Student: The target is a DNA-binding response regulator of the LytR/AlgR family, from Bacteroidota, and the binder is an 81-residue minibinder.

The target sequence: MNCIIIDDEPLAREELHSMLQEISGPQVIGSFSNTVAAEKFLSEHSTDLVFLDIQMPKTTGLEFVEKIPKSSMVIFTTAYPQYALESYELDAIDYLLKPFNNERLQKAVDKAMHYNDLLAANKENRLEKSTLEFMIIRSEKKFYKVNFADIKYLEGLKDYTLIHTTSQKIIAPMNLKTIHQKIPLPSFIRVSKSYVVNTAHIISFDSYSINFDDGEVPIGETYKENFIRIFTDGQL

The starting design: MSEEERRLKARLTELQVEIKRVQEEKGAGAEDKLRRLREIHRQAAEVLRELRGYMPPDQVDYLAILFERLIERTKRKVREQ

Folding the sequences together gives this model.
Amino acid sequence: MNCIIIDDEPLAREELHSMLQEISGPQVIGSFSNTVAAEKFLSEHSTDLVFLDIQMPKTTGLEFVEKIPKSSMVIFTTAYPQYALESYELDAIDYLLKPFNNERLQKAVDKAMHYNDLLAANKENRLEKSTLEFMIIRSEKKFYKVNFADIKYLEGLKDYTLIHTTSQKIIAPMNLKTIHQKIPLPSFIRVSKSYVVNTAHIISFDSYSINFDDGEVPIGETYKENFIRIFTDGQL
Amino acid sequence: MSEEERRLKARLTELQVEIKRVQEEKGAGAEDKLRRLREIHRQAAEVLRELRGYMPPDQVDYLAILFERLIERTKRKVREQ
Repeated sequence: MNCIIIDDEPLAREELHSMLQEISGPQVIGSFSNTVAAEKFLSEHSTDLVFLDIQMPKTTGLEFVEKIPKSSMVIFTTAYPQYALESYELDAIDYLLKPFNNERLQKAVDKAMHYNDLLAANKENRLEKSTLEFMIIRSEKKFYKVNFADIKYLEGLKDYTLIHTTSQKIIAPMNLKTIHQKIPLPSFIRVSKSYVVNTAHIISFDSYSINFDDGEVPIGETYKENFIRIFTDGQL
Repeated sequence: MSEEERRLKARLTELQVEIKRVQEEKGAGAEDKLRRLREIHRQAAEVLRELRGYMPPDQVDYLAILFERLIERTKRKVREQ
């Protein structure tokens, strides 16, 4: 797995490069002080992981992320905690609040490597059957029956969806919008670009996130009022 | 960005480059390299102090943390030679 660094601060680029040499993870194949140079490199080279500073002159990382190929994973770096919440809307793997240490960097890199391995191992998955109550997903030699009632939440991973159930996690070979349309249960509510929740499995929530027994799902700013209205009106 | 802020940041980058030059120098002893790194560290502290007149304090503190980490990492590598 390879990576690039995009940050306008020379000390920050050097620090991250040195830290990446000290941990287990991707090889640095490029380091850029501006988005113009980075965009050119990305158009010419296959890149697995991008470390992207949010606070840059001229073009912010939040604006530039839309120009990064969908095949590349993104980890944001930022000095401001409020941008961490926005990163969930932008399909990022993780965010790193500056200054960060090797342990925090290793955790973010491990998450990126885990998702990469998960997608690689399941890229041949296919939808075998879909009904009003369940679907069957075929992996290489196994058939997985996914009862919709057992789904806690759906996590969009580009052209794939990670299905979080009460017993297991399963990769579906379709994007979040497509899989949501195949589930005819009104308890399933979209709460951000990357998440659909089953309200039957919600444990608690606040203004920023929804808690399940094994995870936390962020609520997108534009989805908050609709979620609260539906959840409070629609029964637990 | 003011001309003074730009000049001070350029100076900090020059000190960053000098650190790498000291680390990679052949024939110099570890004690000599460590002495030179302490002097670079002192000069960087002075540059960072001046930057406080042109940058928000938390941004200067962040740069100071990064430079401190670079110096300490380099000192460890020199001692291990």

How does the binder sit?

Tutor: It uses its first and third helices. Binder Leu12, Gln16, Leu66 and Phe67 gather around target Leu11, while binder Tyr62 and Ile65 lie against target Pro99. Binder Arg69 and Arg73 form salt bridges with target Glu15. These structures, like every change in binding we discuss, come from computation and not from measurement.

Student: What does L12W do?

Tutor: It brings a large predicted loss. Binder Leu12, on helix 1, rests against target Leu11, and with tryptophan no reliable binding pose emerges. The double ring may be too bulky for this spot.

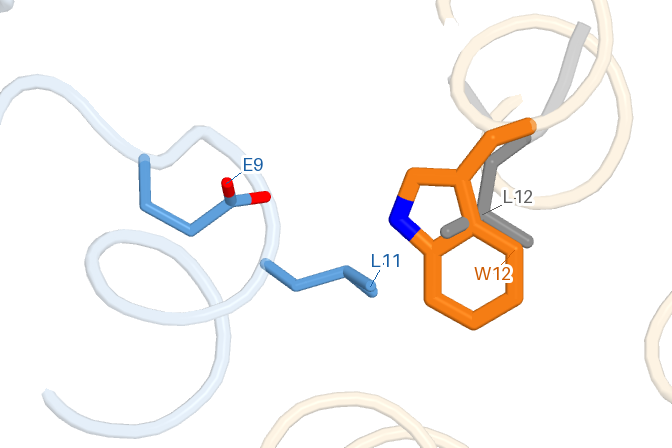
L12W laid onto the earlier pose, with the old side chain gray, the new one orange, and target Glu9 and Leu11 blue. Throughout, dashed lines are the polar contacts of just the one model drawn; some don't hold up in repeat predictions, and the text doesn't count them.

Student: What about Q16F, Q59M and R69M together?

Tutor: Predicted binding is much weaker, and the binder's placement becomes uncertain. Binder Gln16 touches target Pro10 and Leu11, while binder Gln59 only grazes target Tyr80. Binder Arg69 pairs with target Glu15 and hydrogen-bonds to the backbone of target Phe100. Methionine can do neither, a plausible cost, though the three mutations cannot be separated.

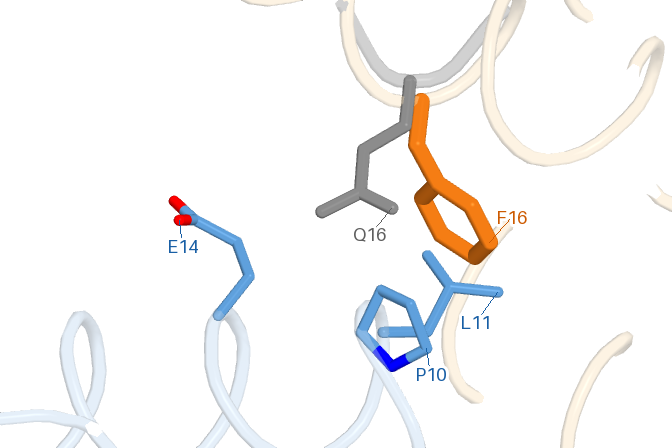
Q16F laid onto the earlier pose, beside target Pro10, Leu11 and Glu14.

Student: And Q23F?

Tutor: It is predicted to be tolerated, with essentially no change. Neither side chain at this helix 1 position keeps contact with the target. The starting design remains the best design so far.

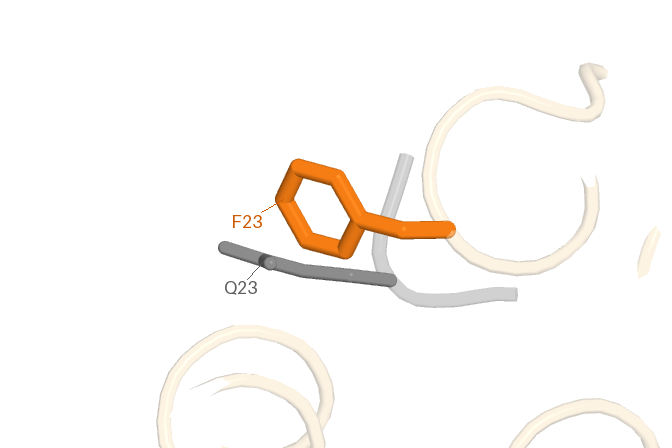
Q23F, with no target residue near enough to draw.

Student: How does I19A fare?

Tutor: It is predicted to be advantageous, and this variant becomes the best design so far. Neither isoleucine nor alanine at this helix 1 position steadily touches the target, so the contacts do not explain the gain.

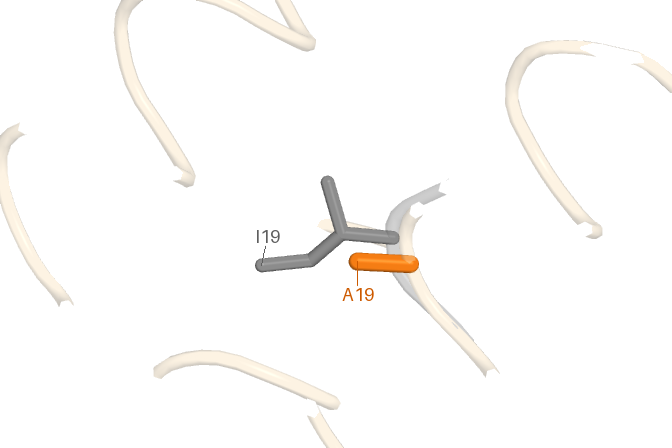
I19A, with no target residue within drawing range.

Student: With Ala19 kept, what does R73N do?

Tutor: The predicted loss is large. Binder Arg73, on helix 3, makes a salt bridge with target Glu15 and a hydrogen bond with target Ser18. With asparagine, the binder has no convincing pose. A short, neutral side chain probably lacks the reach and charge that suit this acidic stretch.

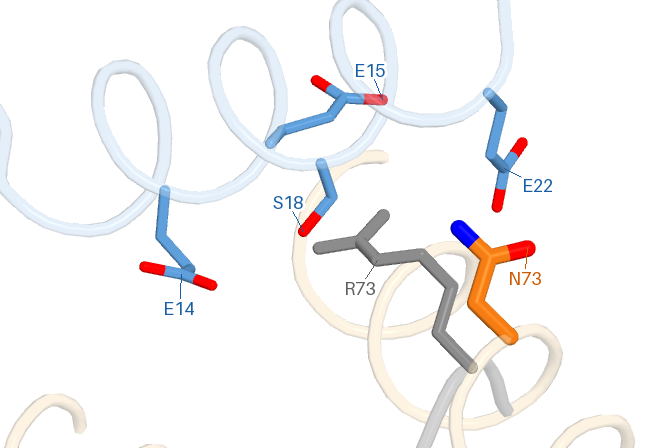
R73N beside target Glu14, Glu15, Ser18 and Glu22.

Student: What happens with L66Y and R73D?

Tutor: The pair is predicted to be very damaging, leaving no dependable pose. Binder Leu66 nestles against target Leu11, Ala12 and Glu15, where tyrosine may not fit. Binder Asp73 would bring negative charge toward target Glu15, the arginine's partner. Since position 73 is sensitive on its own, the tyrosine's share is unknown.

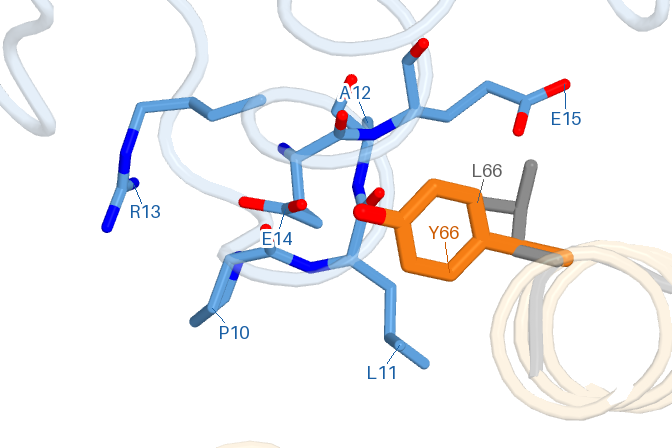
L66Y laid onto the earlier pose, near target Leu11, Ala12 and Glu15.

Student: And L63A with F67V?

Tutor: Predicted binding is far weaker. On helix 3, binder Leu63 touches target Glu9 and binder Phe67 covers target Leu11. Alanine loses the first contact, and valine hardly keeps the second. Binder Gln16 also lets go of target Pro10, although binder Arg73 gains a salt bridge with target Glu22. The smaller side chains seem to leave the interface underfilled.

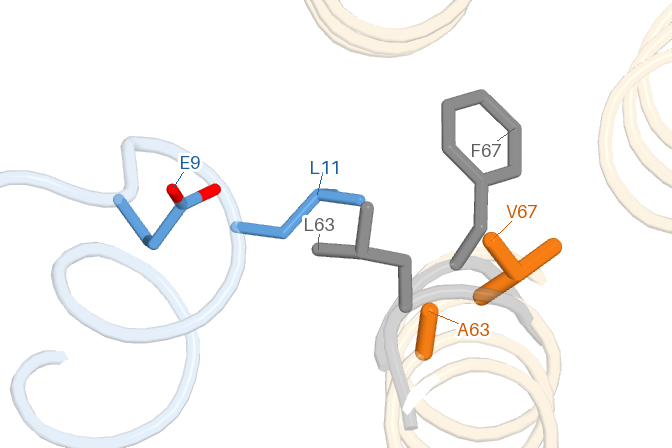
L63A and F67V beside target Glu9 and Leu11.

Student: How about Y62N and R69K?

Tutor: They give a large predicted loss. Binder Tyr62 lies against target Lys98 and Pro99, contacts that asparagine gives up. Binder Lys69 keeps the salt bridge with target Glu15 but lacks arginine's hydrogen bond to the backbone of target Phe100. Either missing interaction could matter, or both.

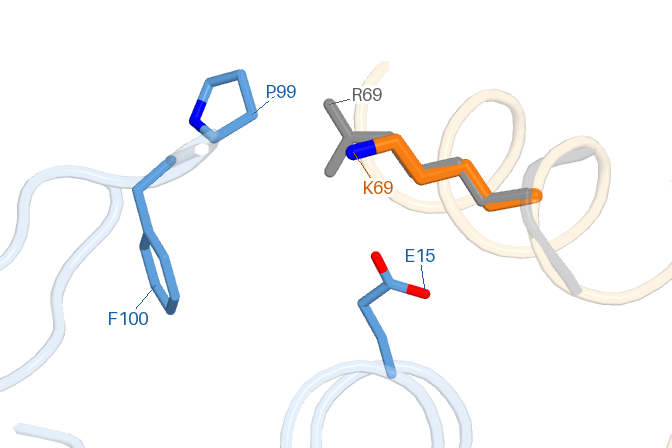
R69K with target Glu15, Pro99 and Phe100.

Student: What comes of I65V with R73F?

Tutor: This variant is predicted to bind much more weakly. Binder Val65 sits against target Pro99, which isoleucine only brushes in the best design so far. Binder Phe73 touches target Ser18 and Glu22 but gives up arginine's salt bridge and hydrogen bond, and binder Gln16 loses target Pro10. New salt bridges from binder Lys9 and Lys20 to target Glu9 and Glu14, respectively, do not compensate. Given R73N, losing the arginine is the likelier cause.

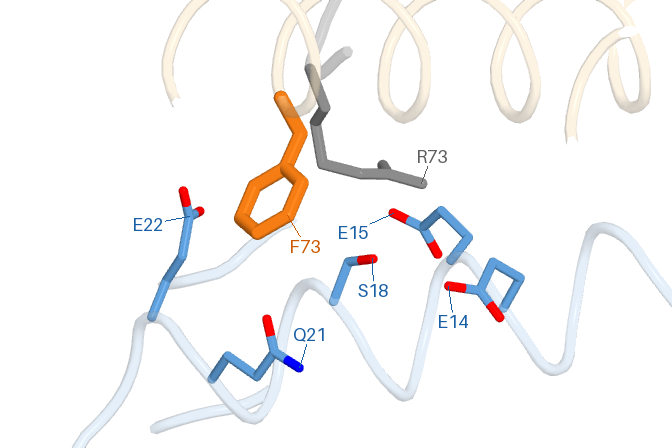
R73F near target Glu15, Ser18 and Glu22.

Student: What about L66M and F67I?

Tutor: They are predicted to be highly damaging. Binder Leu66 and Phe67 both press on target Leu11, and the variant cannot be placed with confidence. Both replacements are hydrophobic, which suggests that shape matters here as well as greasiness.

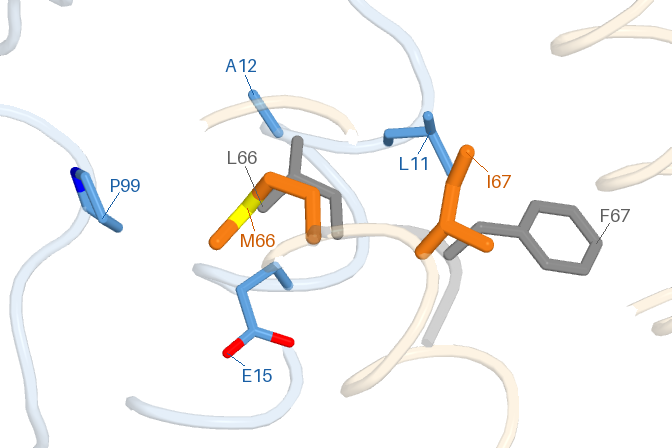
L66M and F67I with target Leu11, Ala12, Glu15 and Pro99.

Student: And T13A, R69K and R73K?

Tutor: Predicted binding falls sharply, with no settled pose. Binder Thr13, on helix 1, touches target Pro10, and both arginines pair with target Glu15. Lysine keeps their charge but lacks the flat guanidinium group that offers hydrogen bonds in a different geometry. Charge alone may not suffice, though T13A could also contribute.

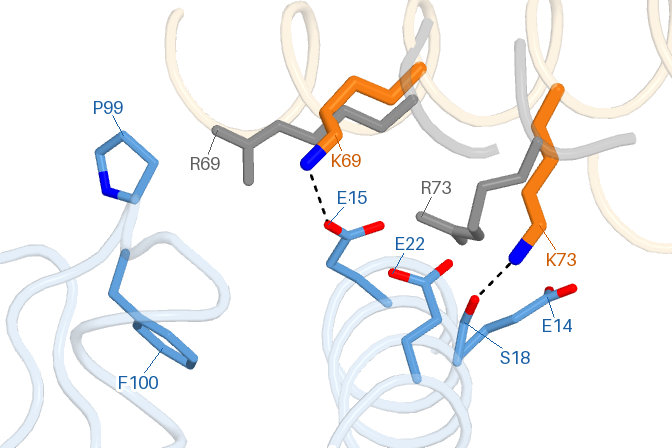
R73K and R69K near target Glu15, Ser18 and Phe100.

Student: What do K9R, G29S and K75E do?

Tutor: They bring a predicted gain, and all three join Ala19 in the best design so far. On helix 1, binder Lys9 has no steady target contact, whereas Arg9 forms a salt bridge with target Glu9. Binder positions 29, in a loop, and 75, on helix 3, hold no lasting contact before or after. The bridge may explain the gain, but no variant isolates it.

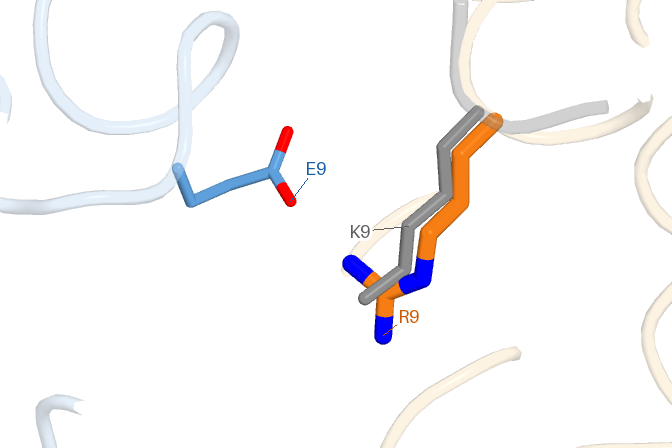
K9R beside target Glu9.

Student: How do L12K, I65L and L66P fare?

Tutor: The predicted loss is severe, and no trustworthy pose remains. Binder Leu12 and Leu66 flank target Leu11, and binder Ile65 meets target Pro99. Lysine would bring charge to a nonpolar contact, while proline tends to break a helix. Either could be responsible, and the effect of I65L stays hidden.

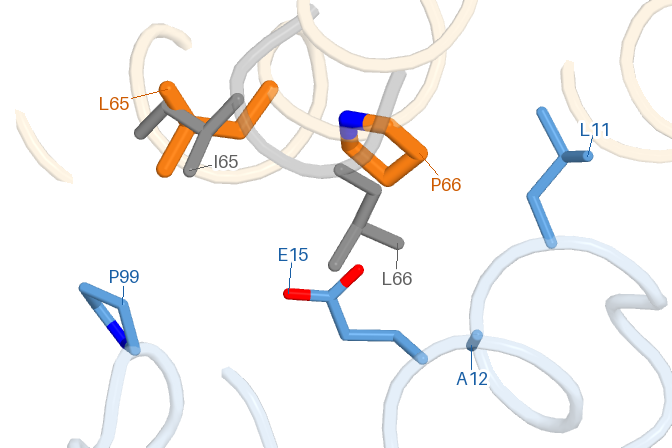
L66P and I65L with target Leu11, Ala12, Glu15 and Pro99.

Student: And Y62W with F67A?

Tutor: Binding is predicted to be much weaker. Binder Trp62 keeps tyrosine's contacts with target Lys98 and Pro99, but binder Ala67 no longer reaches target Leu11. Binder Leu70 picks up target Leu11, Glu14 and Glu15, while binder Gln16 loses target Pro10 and binder Arg73 loses its hydrogen bond to target Ser18. Removing the phenylalanine ring looks the likelier cause, without clearing the tryptophan.

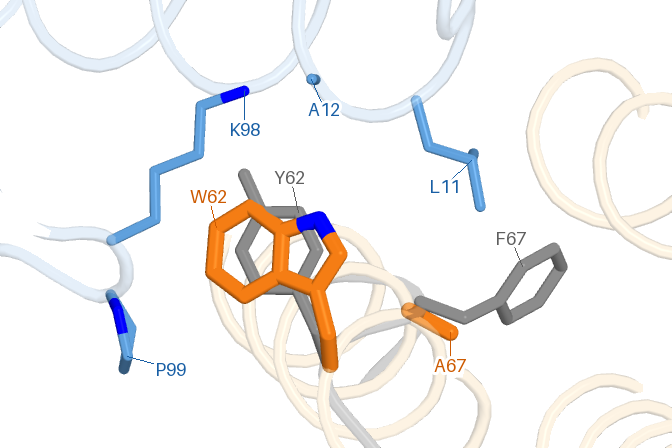
Y62W and F67A with target Leu11, Ala12, Lys98 and Pro99.

Student: What about L12Y and Q16V?

Tutor: Together they are predicted to be strongly damaging, and the pose is unresolved. Both original residues touch target Leu11, and binder Gln16 also hydrogen-bonds to the backbone of target Pro10. Valine's side chain cannot make that bond, and tyrosine may crowd position 12, as tryptophan seems to.

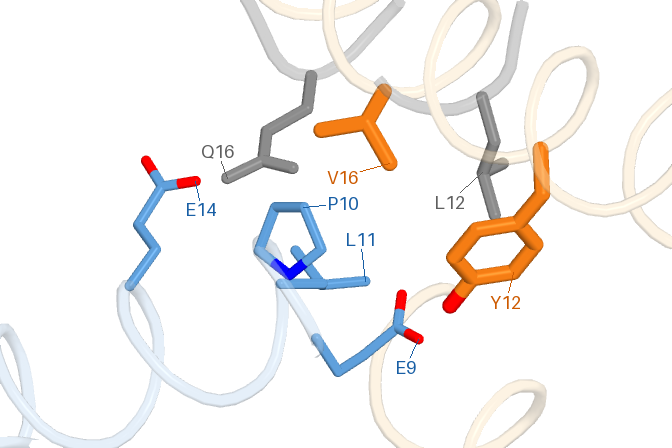
Q16V and L12Y laid onto the earlier pose, near target Glu9, Pro10, Leu11 and Glu14.

Student: What happens with V17E and Q59Y?

Tutor: Predicted binding is stronger, so both are kept. Neither original residue steadily touches the target. Binder Glu17, on helix 1, now meets target Pro10 and forms a salt bridge with target Arg13. Binder Tyr59, on helix 3, lies against target Ala79 and Tyr80 and hydrogen-bonds to target Glu9. Either addition could drive the gain.

Nearby contacts shift too. Binder Gln16 trades its hydrogen bond to target Pro10 for bonds to target Glu9 and the backbone of target Leu11. Binder Ala19 now touches target Leu11 while binder Leu12 leaves it, and binder Arg9 loses its salt bridge.

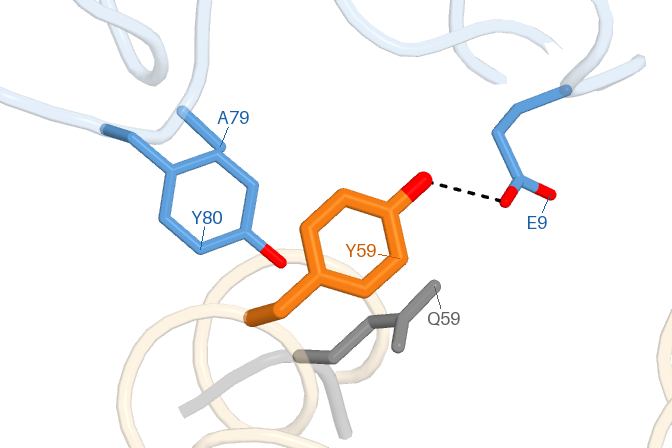
Q59Y with target Glu9, Ala79 and Tyr80.

Student: Which design is best overall?

Tutor: That last variant, which carries K9R, V17E, I19A, G29S, Q59Y and K75E. Its predicted binding is far stronger than the starting design's, and its interface is modelled with confidence.

The final sequence: MSEEERRLRARLTELQEEAKRVQEEKGASAEDKLRRLREIHRQAAEVLRELRGYMPPDYVDYLAILFERLIERTERKVREQ

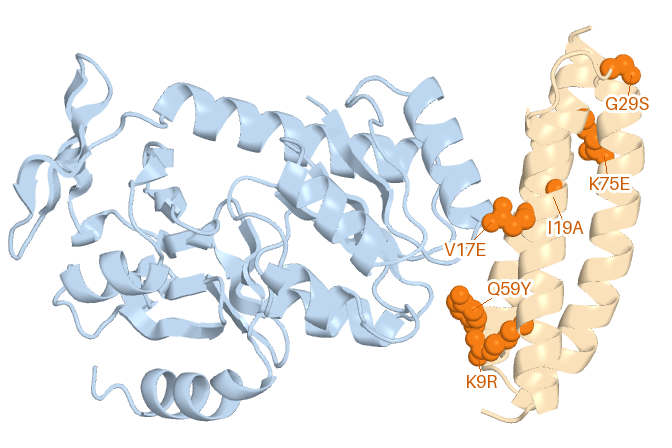
The whole final complex, with the target pale blue, the binder pale orange and the side chains that differ from the start as orange spheres.

Student: So what does this target want from a binder?

Tutor: The predictions favor a closely fitted nonpolar surface around target Leu11, with leucine at binder position 66 and phenylalanine at 67, and Gln16 alongside to supply hydrogen bonds. Facing target Glu15, they favor long, positive arginines at binder positions 69 and 73. Around these, they favor binder Tyr62 against target Lys98 and Pro99, binder Tyr59 against target Ala79 and Tyr80, and an acidic binder Glu17 opposite target Arg13. A small alanine is preferred to isoleucine at binder position 19, for reasons that remain unclear.

They disfavor large aromatics at binder position 12, smaller side chains at 63 and 67, proline within helix 3, and replacing either arginine, even with lysine. Of these lessons, only those at positions 12, 19 and 73 have support from single mutations. The others are inferred from mutations made together.